Interviewer: The target is the U-box domain of Arabidopsis thaliana U-box domain-containing protein 28: TVPCFFKCPISLDVMKSPVSLSTGVTYDRVSIQRWLDDGNNTCPATMQILQNKEFVPNLTLHRLIDHWSDSINRR

The starting design is a 71-residue minibinder: PSPDVLLFLAIFIEVPAEDVERYGPEVDALVDKHMEAIMKAPPEDVQKLIAEFDKDMKALKARIIADRANQ

This is the structural model for those sequences.
């Protein structure tokens, strides 16, 4: 019932703040930040070595998740 | 194509950057169509519309994978 692209590959929970790596994989901000802070330089889902550690908010996905959550609460 | 849409494509398709450019316009169009409908829909329709979006994204991903396998 939960679309798979709403779930963080690290936490396996619905993302609260989706952010995207340069590999294109989206994670919850807290989870990927911790992964990188631990000294890792790889994308966990693809095992690819990151060219840079920048990640950007996936605002489209965030809006979609919020809208979906609201619809469930109203049913 | 917007950066959010290109990043959205990448989470469905683990492909090299040149392949992302090839399929980007199709993904952009599909995402834009569904997002506009979903965000305007009354709450009772939202889950159905998201399920349709999920179905269409899976179908697009399957088609792209099949195209790559034939090359």

Where do they meet?

Designer: The binder's three helices cover a largely helical site, including the target's hydrophobic Phe5, Leu61, Leu64 and Trp68 and polar Thr60, Arg63 and His67. Every structure and effect on binding here is computed, not measured.

Interviewer: Hypothetically, would V46Q make binding worse or better?

Designer: Worse, by prediction. Val46, in the binder's third helix, rests against the target's His67 and Ser71. Glutamine may be too long and polar there, though the variant has no reliable pose to confirm that.

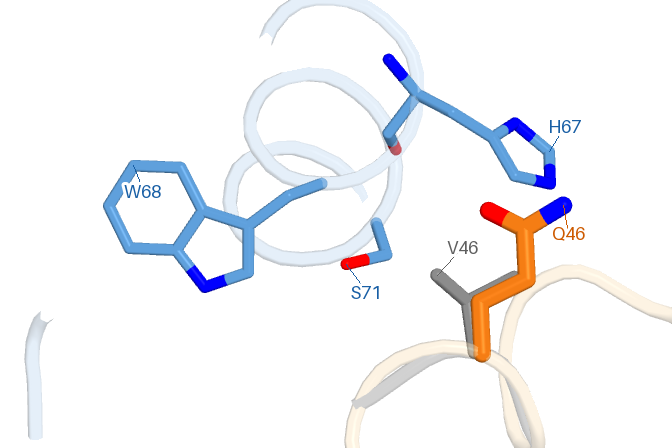
V46Q is overlaid on the earlier pose, with the old side chain gray, the new one orange, and target His67, Trp68 and Ser71 blue. Each close-up shows one of several predicted models, with close polar atoms joined by dashes; the text counts only contacts that most of the models share.

Interviewer: Is binding diminished in the D54N variant?

Designer: Yes, predicted binding is diminished. The binder's Asp54, also in helix three, lies against target Phe5. Asparagine keeps the size, so the lost charge may matter, but this variant's placement is uncertain.

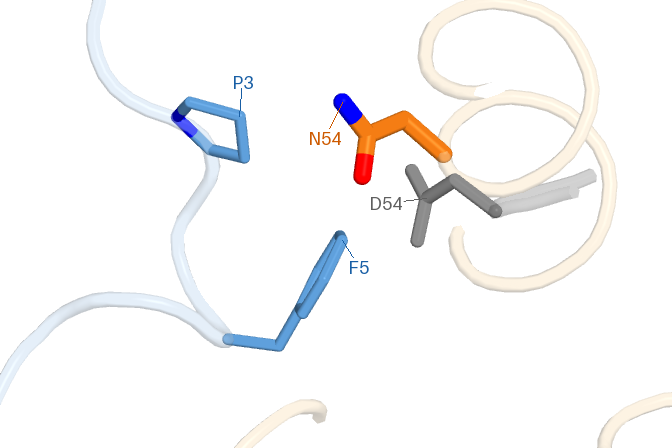
D54N is shown with target Pro3 and Phe5.

Interviewer: Would L7W with I50M be preferred over the running best?

Designer: No, the starting design is expected to bind better. Its Leu7, in helix one, grazes target Gly24, while Ile50, in helix three, nestles among target Pro3, Phe6, Leu64 and Trp68. Either new shape could spoil the fit, and no dependable pose emerges.

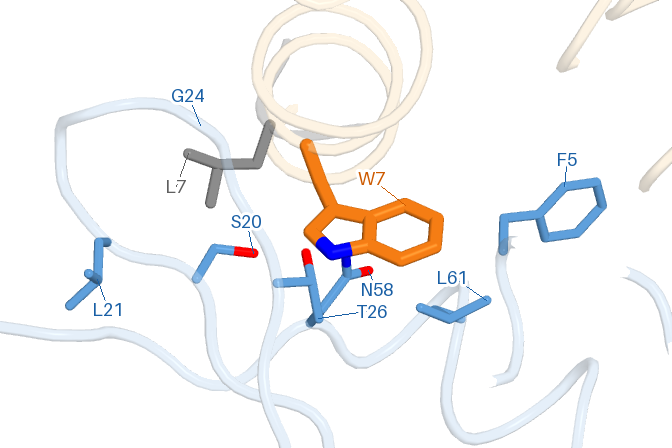
L7W is overlaid on the earlier pose near target Phe5, Gly24, Asn58 and Leu61.

Interviewer: Should D4N with Q47D be considered a downgrade?

Designer: No, a large predicted upgrade, and the new running best. In helix one, binder Asn4 keeps aspartate's hydrogen bond to target Thr60. In helix three, Gln47 lay against target Ile72, whereas Asp47 hydrogen-bonds to target Trp68 and forms a salt bridge with Arg75. Binder Leu6, Met35 and Val46 also gain contacts with target Ser20, Arg63 and Trp68, respectively. The charge pairing plausibly helps, but this trial doesn't separate the changes.

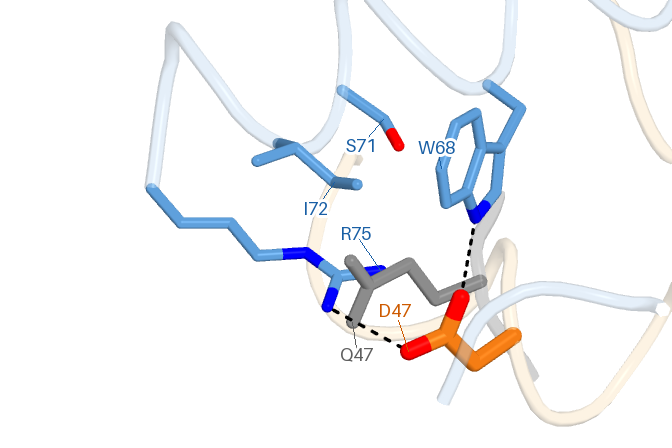
Q47D is shown with target Trp68, Ser71, Ile72 and Arg75.

Interviewer: Would M39K make binding worse or better?

Designer: Far worse, as modelled. Met39, in the binder's second helix, lies across target Arg63 and His67. Lysine only brushes His67, and its positive charge is probably repelled by Arg63.

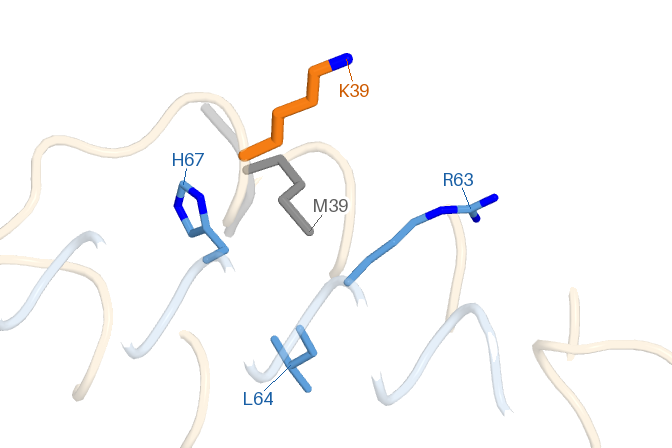
M39K is shown with target Arg63, Leu64 and His67.

Interviewer: Does E36A diminish binding?

Designer: No, predicted binding is about the same, and the change isn't kept. Neither glutamate nor alanine at this second-helix position makes steady contact with the target, which may explain the indifference.

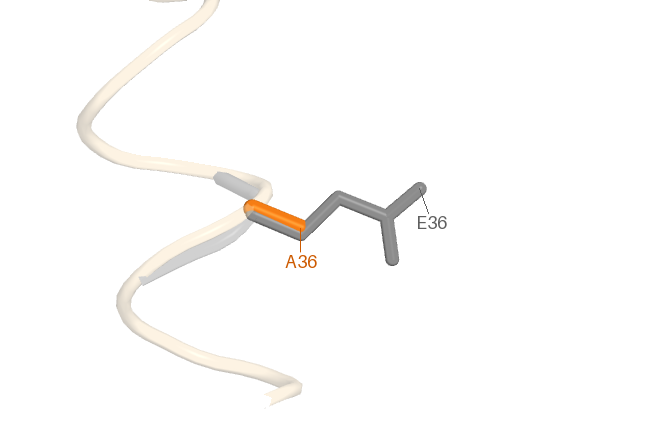
E36A is shown with no target residue close enough to draw.

Interviewer: Would I13V be preferred for engaging the target?

Designer: No, the prediction favors the running best. Both side chains at this binder loop position contact target Val25. Binder Leu6 loses its contact with target Ser20, but the local contacts don't explain the decline.

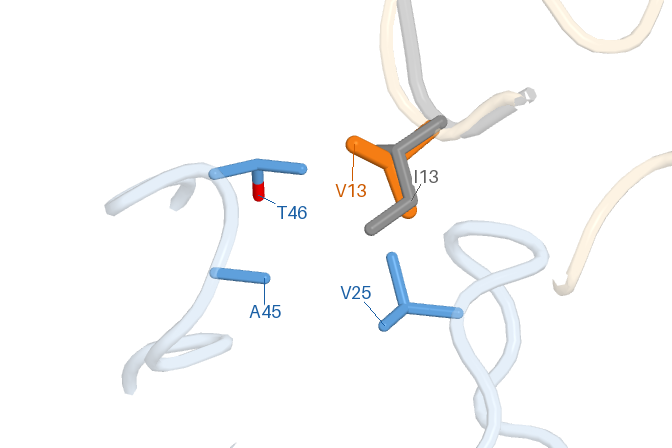
I13V is shown with target Val25, Ala45 and Thr46.

Interviewer: Is M39F a downgrade from the running best?

Designer: Yes, a computed downgrade. Phenylalanine keeps methionine's contacts and adds target Leu64, while binder Phe53 reaches target Phe5. However, binder Asn4, Leu6 and Met35 lose their links to target Thr60, Ser20 and Arg63, respectively. Accommodating the ring may shift the wider interface.

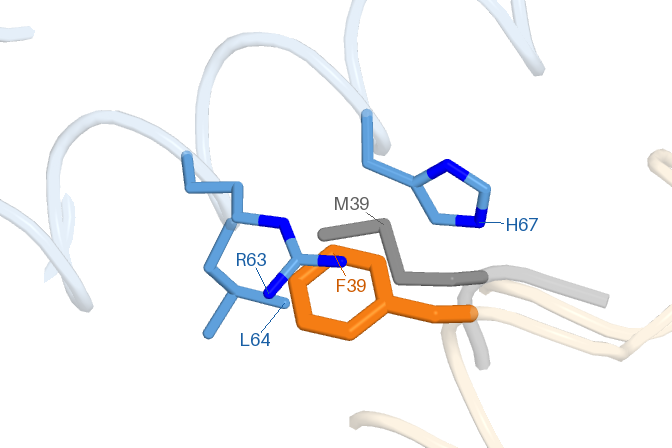
M39F is shown with target Arg63, Leu64 and His67.

Interviewer: Would I11S together with M39T make binding worse or better?

Designer: Far worse in the prediction, with no trustworthy pose. Binder Ile11, in helix one, covers target Phe5, and Met39 reaches target Arg63 and His67. Shorter, polar side chains could sacrifice both contacts, though neither change can be blamed individually.

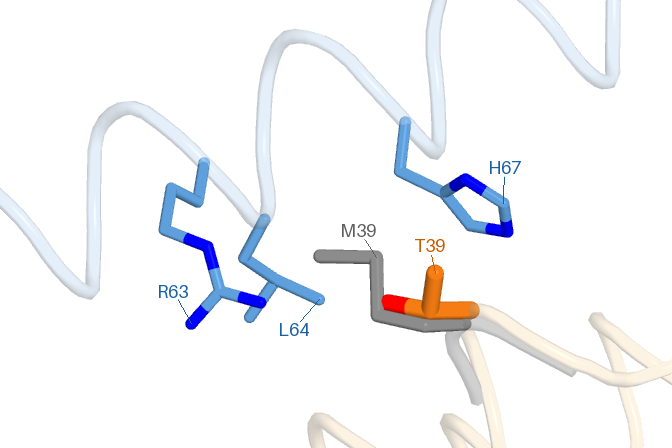
M39T is overlaid on the earlier pose beside target Arg63, Leu64 and His67.

Interviewer: Is binding diminished with M35I and D47Q?

Designer: Yes, predicted binding falls sharply. In helix two, binder Ile35 retains methionine's contacts with target Thr60 and Leu64 but loses Arg63. Binder Gln47 gives up aspartate's hydrogen bond and salt bridge, merely skimming the target. Binder Asn4, Leu6 and Val46 lose contacts too. Either change could contribute.

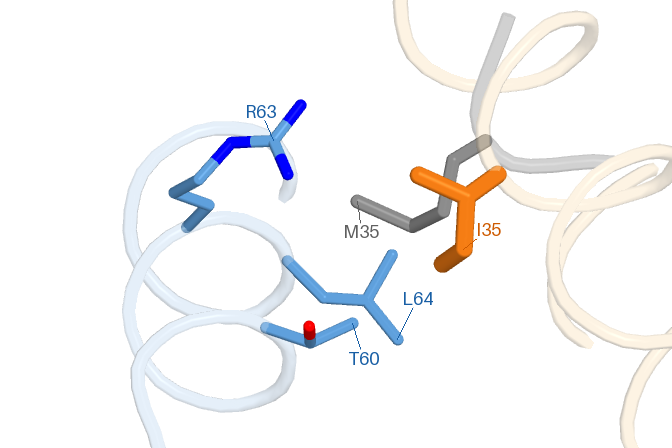
M35I is shown with target Thr60, Arg63 and Leu64.

Interviewer: Would I38H be preferred over the running best?

Designer: No, the running best is expected to bind far better. Its Ile38, in helix two, presses against target Leu64 and hydrogen-bonds through its backbone to target His67. A polar ring probably suits that leucine poorly, although the variant cannot be placed reliably.

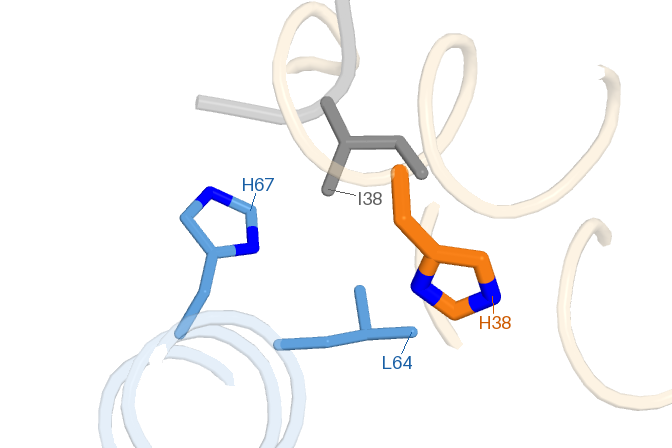
I38H is shown with target Leu64 and His67.

Interviewer: Should D47P count as a downgrade?

Designer: Yes, a large one by prediction. Proline loses aspartate's bonds to target Trp68 and Arg75 and only grazes Ser71. It may also distort helix three, and binder Leu6 and Val46 each lose a contact.

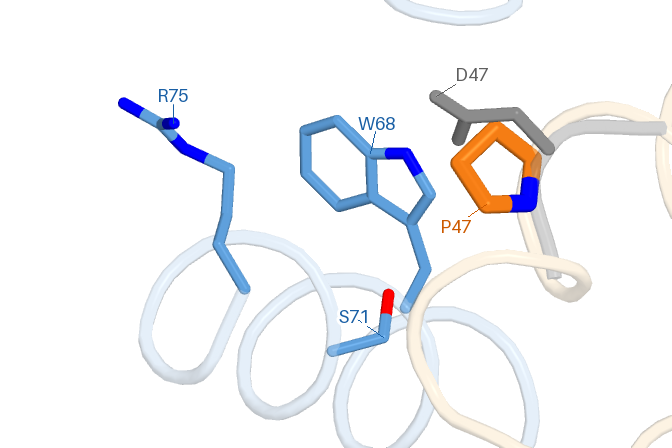
D47P is shown with target Trp68, Ser71 and Arg75.

Interviewer: Hypothetically, would I13P make binding worse or better?

Designer: Better, as modelled, so it joins the running best. Isoleucine sat against target Val25, while proline only brushes Gly24 and Val25. Contacts don't explain the gain. Proline restricts the backbone and might hold this binder loop in a favorable shape, as isoleucine and valine may not.

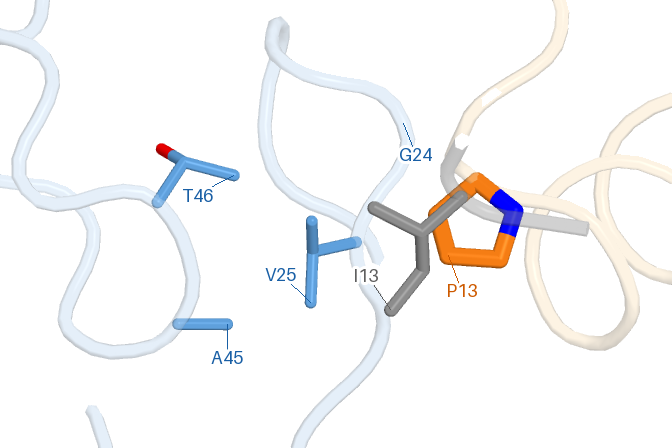
I13P is shown with target Gly24, Val25, Ala45 and Thr46.

Interviewer: Is binding diminished in the M39E variant?

Designer: No, predicted binding is enhanced, and the change is kept. Glutamate preserves methionine's contact with target His67 and turns the Arg63 contact into a salt bridge, although binder Val46 loses touch with His67. Given the declines with lysine and phenylalanine, complementary charge seems more useful here than bulk.

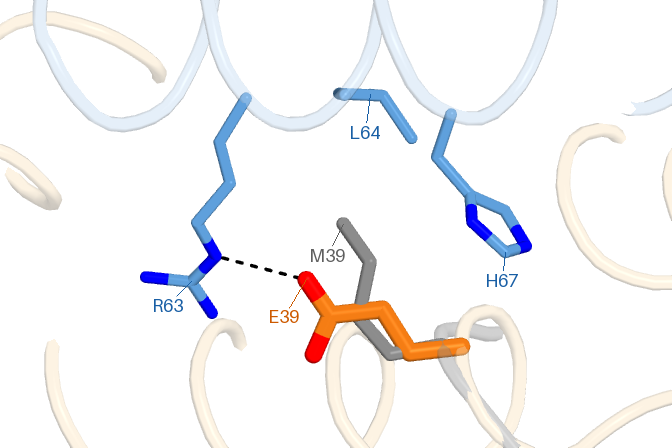
M39E is shown with target Arg63, Leu64 and His67.

Interviewer: Would A10S with I38L be preferred?

Designer: No, the running best is predicted to bind better. In helix one, binder Ser10 skims the same surface as alanine. Binder Leu38 keeps the backbone bond to target His67 but loses Leu64, and His67 now contacts binder Val46 instead of Glu39. Leucine's different branching may fit less well, but its effect isn't isolated.

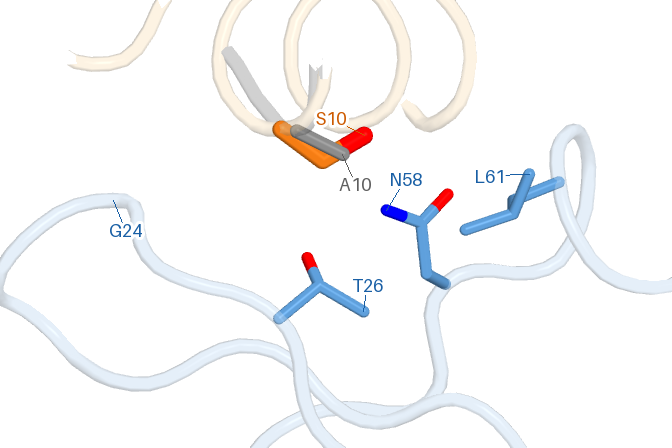
A10S is shown with target Gly24, Thr26, Asn58 and Leu61.

Interviewer: Should L9N be considered a downgrade?

Designer: Yes, a modelled downgrade. Both side chains at this first-helix position scarcely reach target Gly24, and binder Val46 regains target His67, so contacts offer little explanation. Asparagine's weaker tendency to form helices might matter.

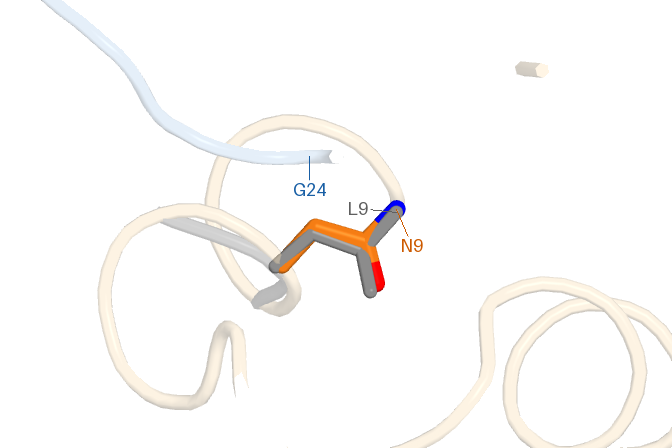
L9N is shown with target Gly24.

Interviewer: Would L6F with D47N make binding worse or better?

Designer: Far worse, by prediction. In helix one, binder Phe6 keeps leucine's contact with target Ser20 and backbone bond to Asn58, and adds Val56. Binder Asn47 still hydrogen-bonds to target Trp68 but loses the Arg75 salt bridge, while binder Pro43 loses target Arg74. The missing charge is a plausible cause, consistent with the other replacements of Asp47, though L6F may contribute.

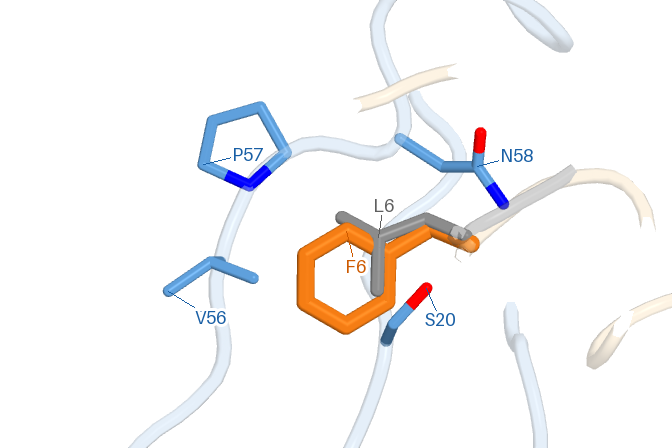
L6F is shown with target Ser20, Val56, Pro57 and Asn58.

Interviewer: Does L7Y diminish binding?

Designer: Yes, greatly, as computed. In the running best, Leu7 sits against target Thr60 and Leu61. The tyrosine variant has no convincing pose. A large aromatic ring may not fit, which would also agree with the trial containing L7W.

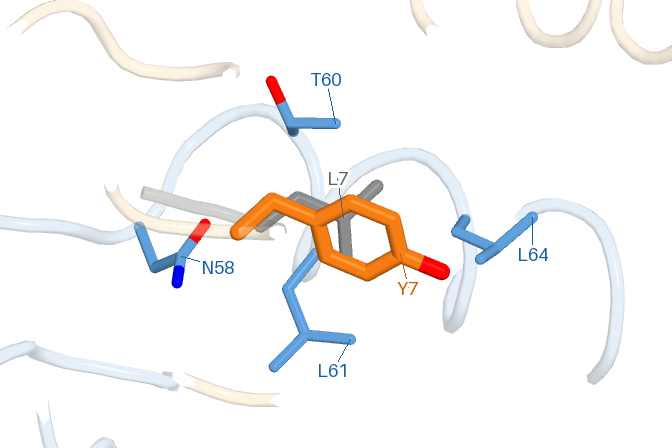
L7Y is shown with target Asn58, Thr60, Leu61 and Leu64.

Interviewer: Which design ranks best overall?

Designer: The one carrying D4N, I13P, M39E and Q47D, which has a confidently modelled interface and is predicted to bind far better than the start: PSPNVLLFLAIFPEVPAEDVERYGPEVDALVDKHMEAIEKAPPEDVDKLIAEFDKDMKALKARIIADRANQ

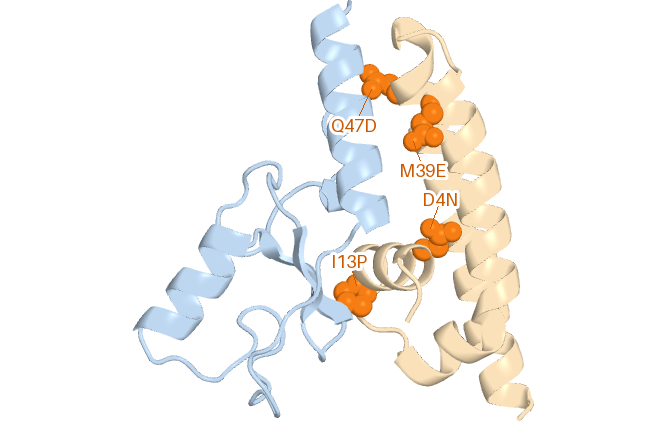
The final complex shows the target in pale blue and the binder in pale orange, with side chains that differ from the start as orange spheres.

Interviewer: What does this target want from a binder?

Designer: The predictions favor acidic side chains beside a closely fitted hydrophobic center. Binder Glu39 pairs with target Arg63, and binder Asp47 with target Arg75 and Trp68. The binder's nonpolar Met35, Ile38, Ile50 and Phe53 surround target Leu64, while its compact Val46 meets target Trp68 and Ser71. Along helix one, aliphatic Leu6, Leu7 and Ile11 cover target Ser20, Leu61 and Phe5, respectively, and binder Asn4 hydrogen-bonds to target Thr60. Proline is favored at loop position 13.

In the binder, the predictions disfavor positive charge or an aromatic ring at 39, losing the acid at 47 or 54, large rings at 7, and the polar replacements tried at 9, 38 and 46.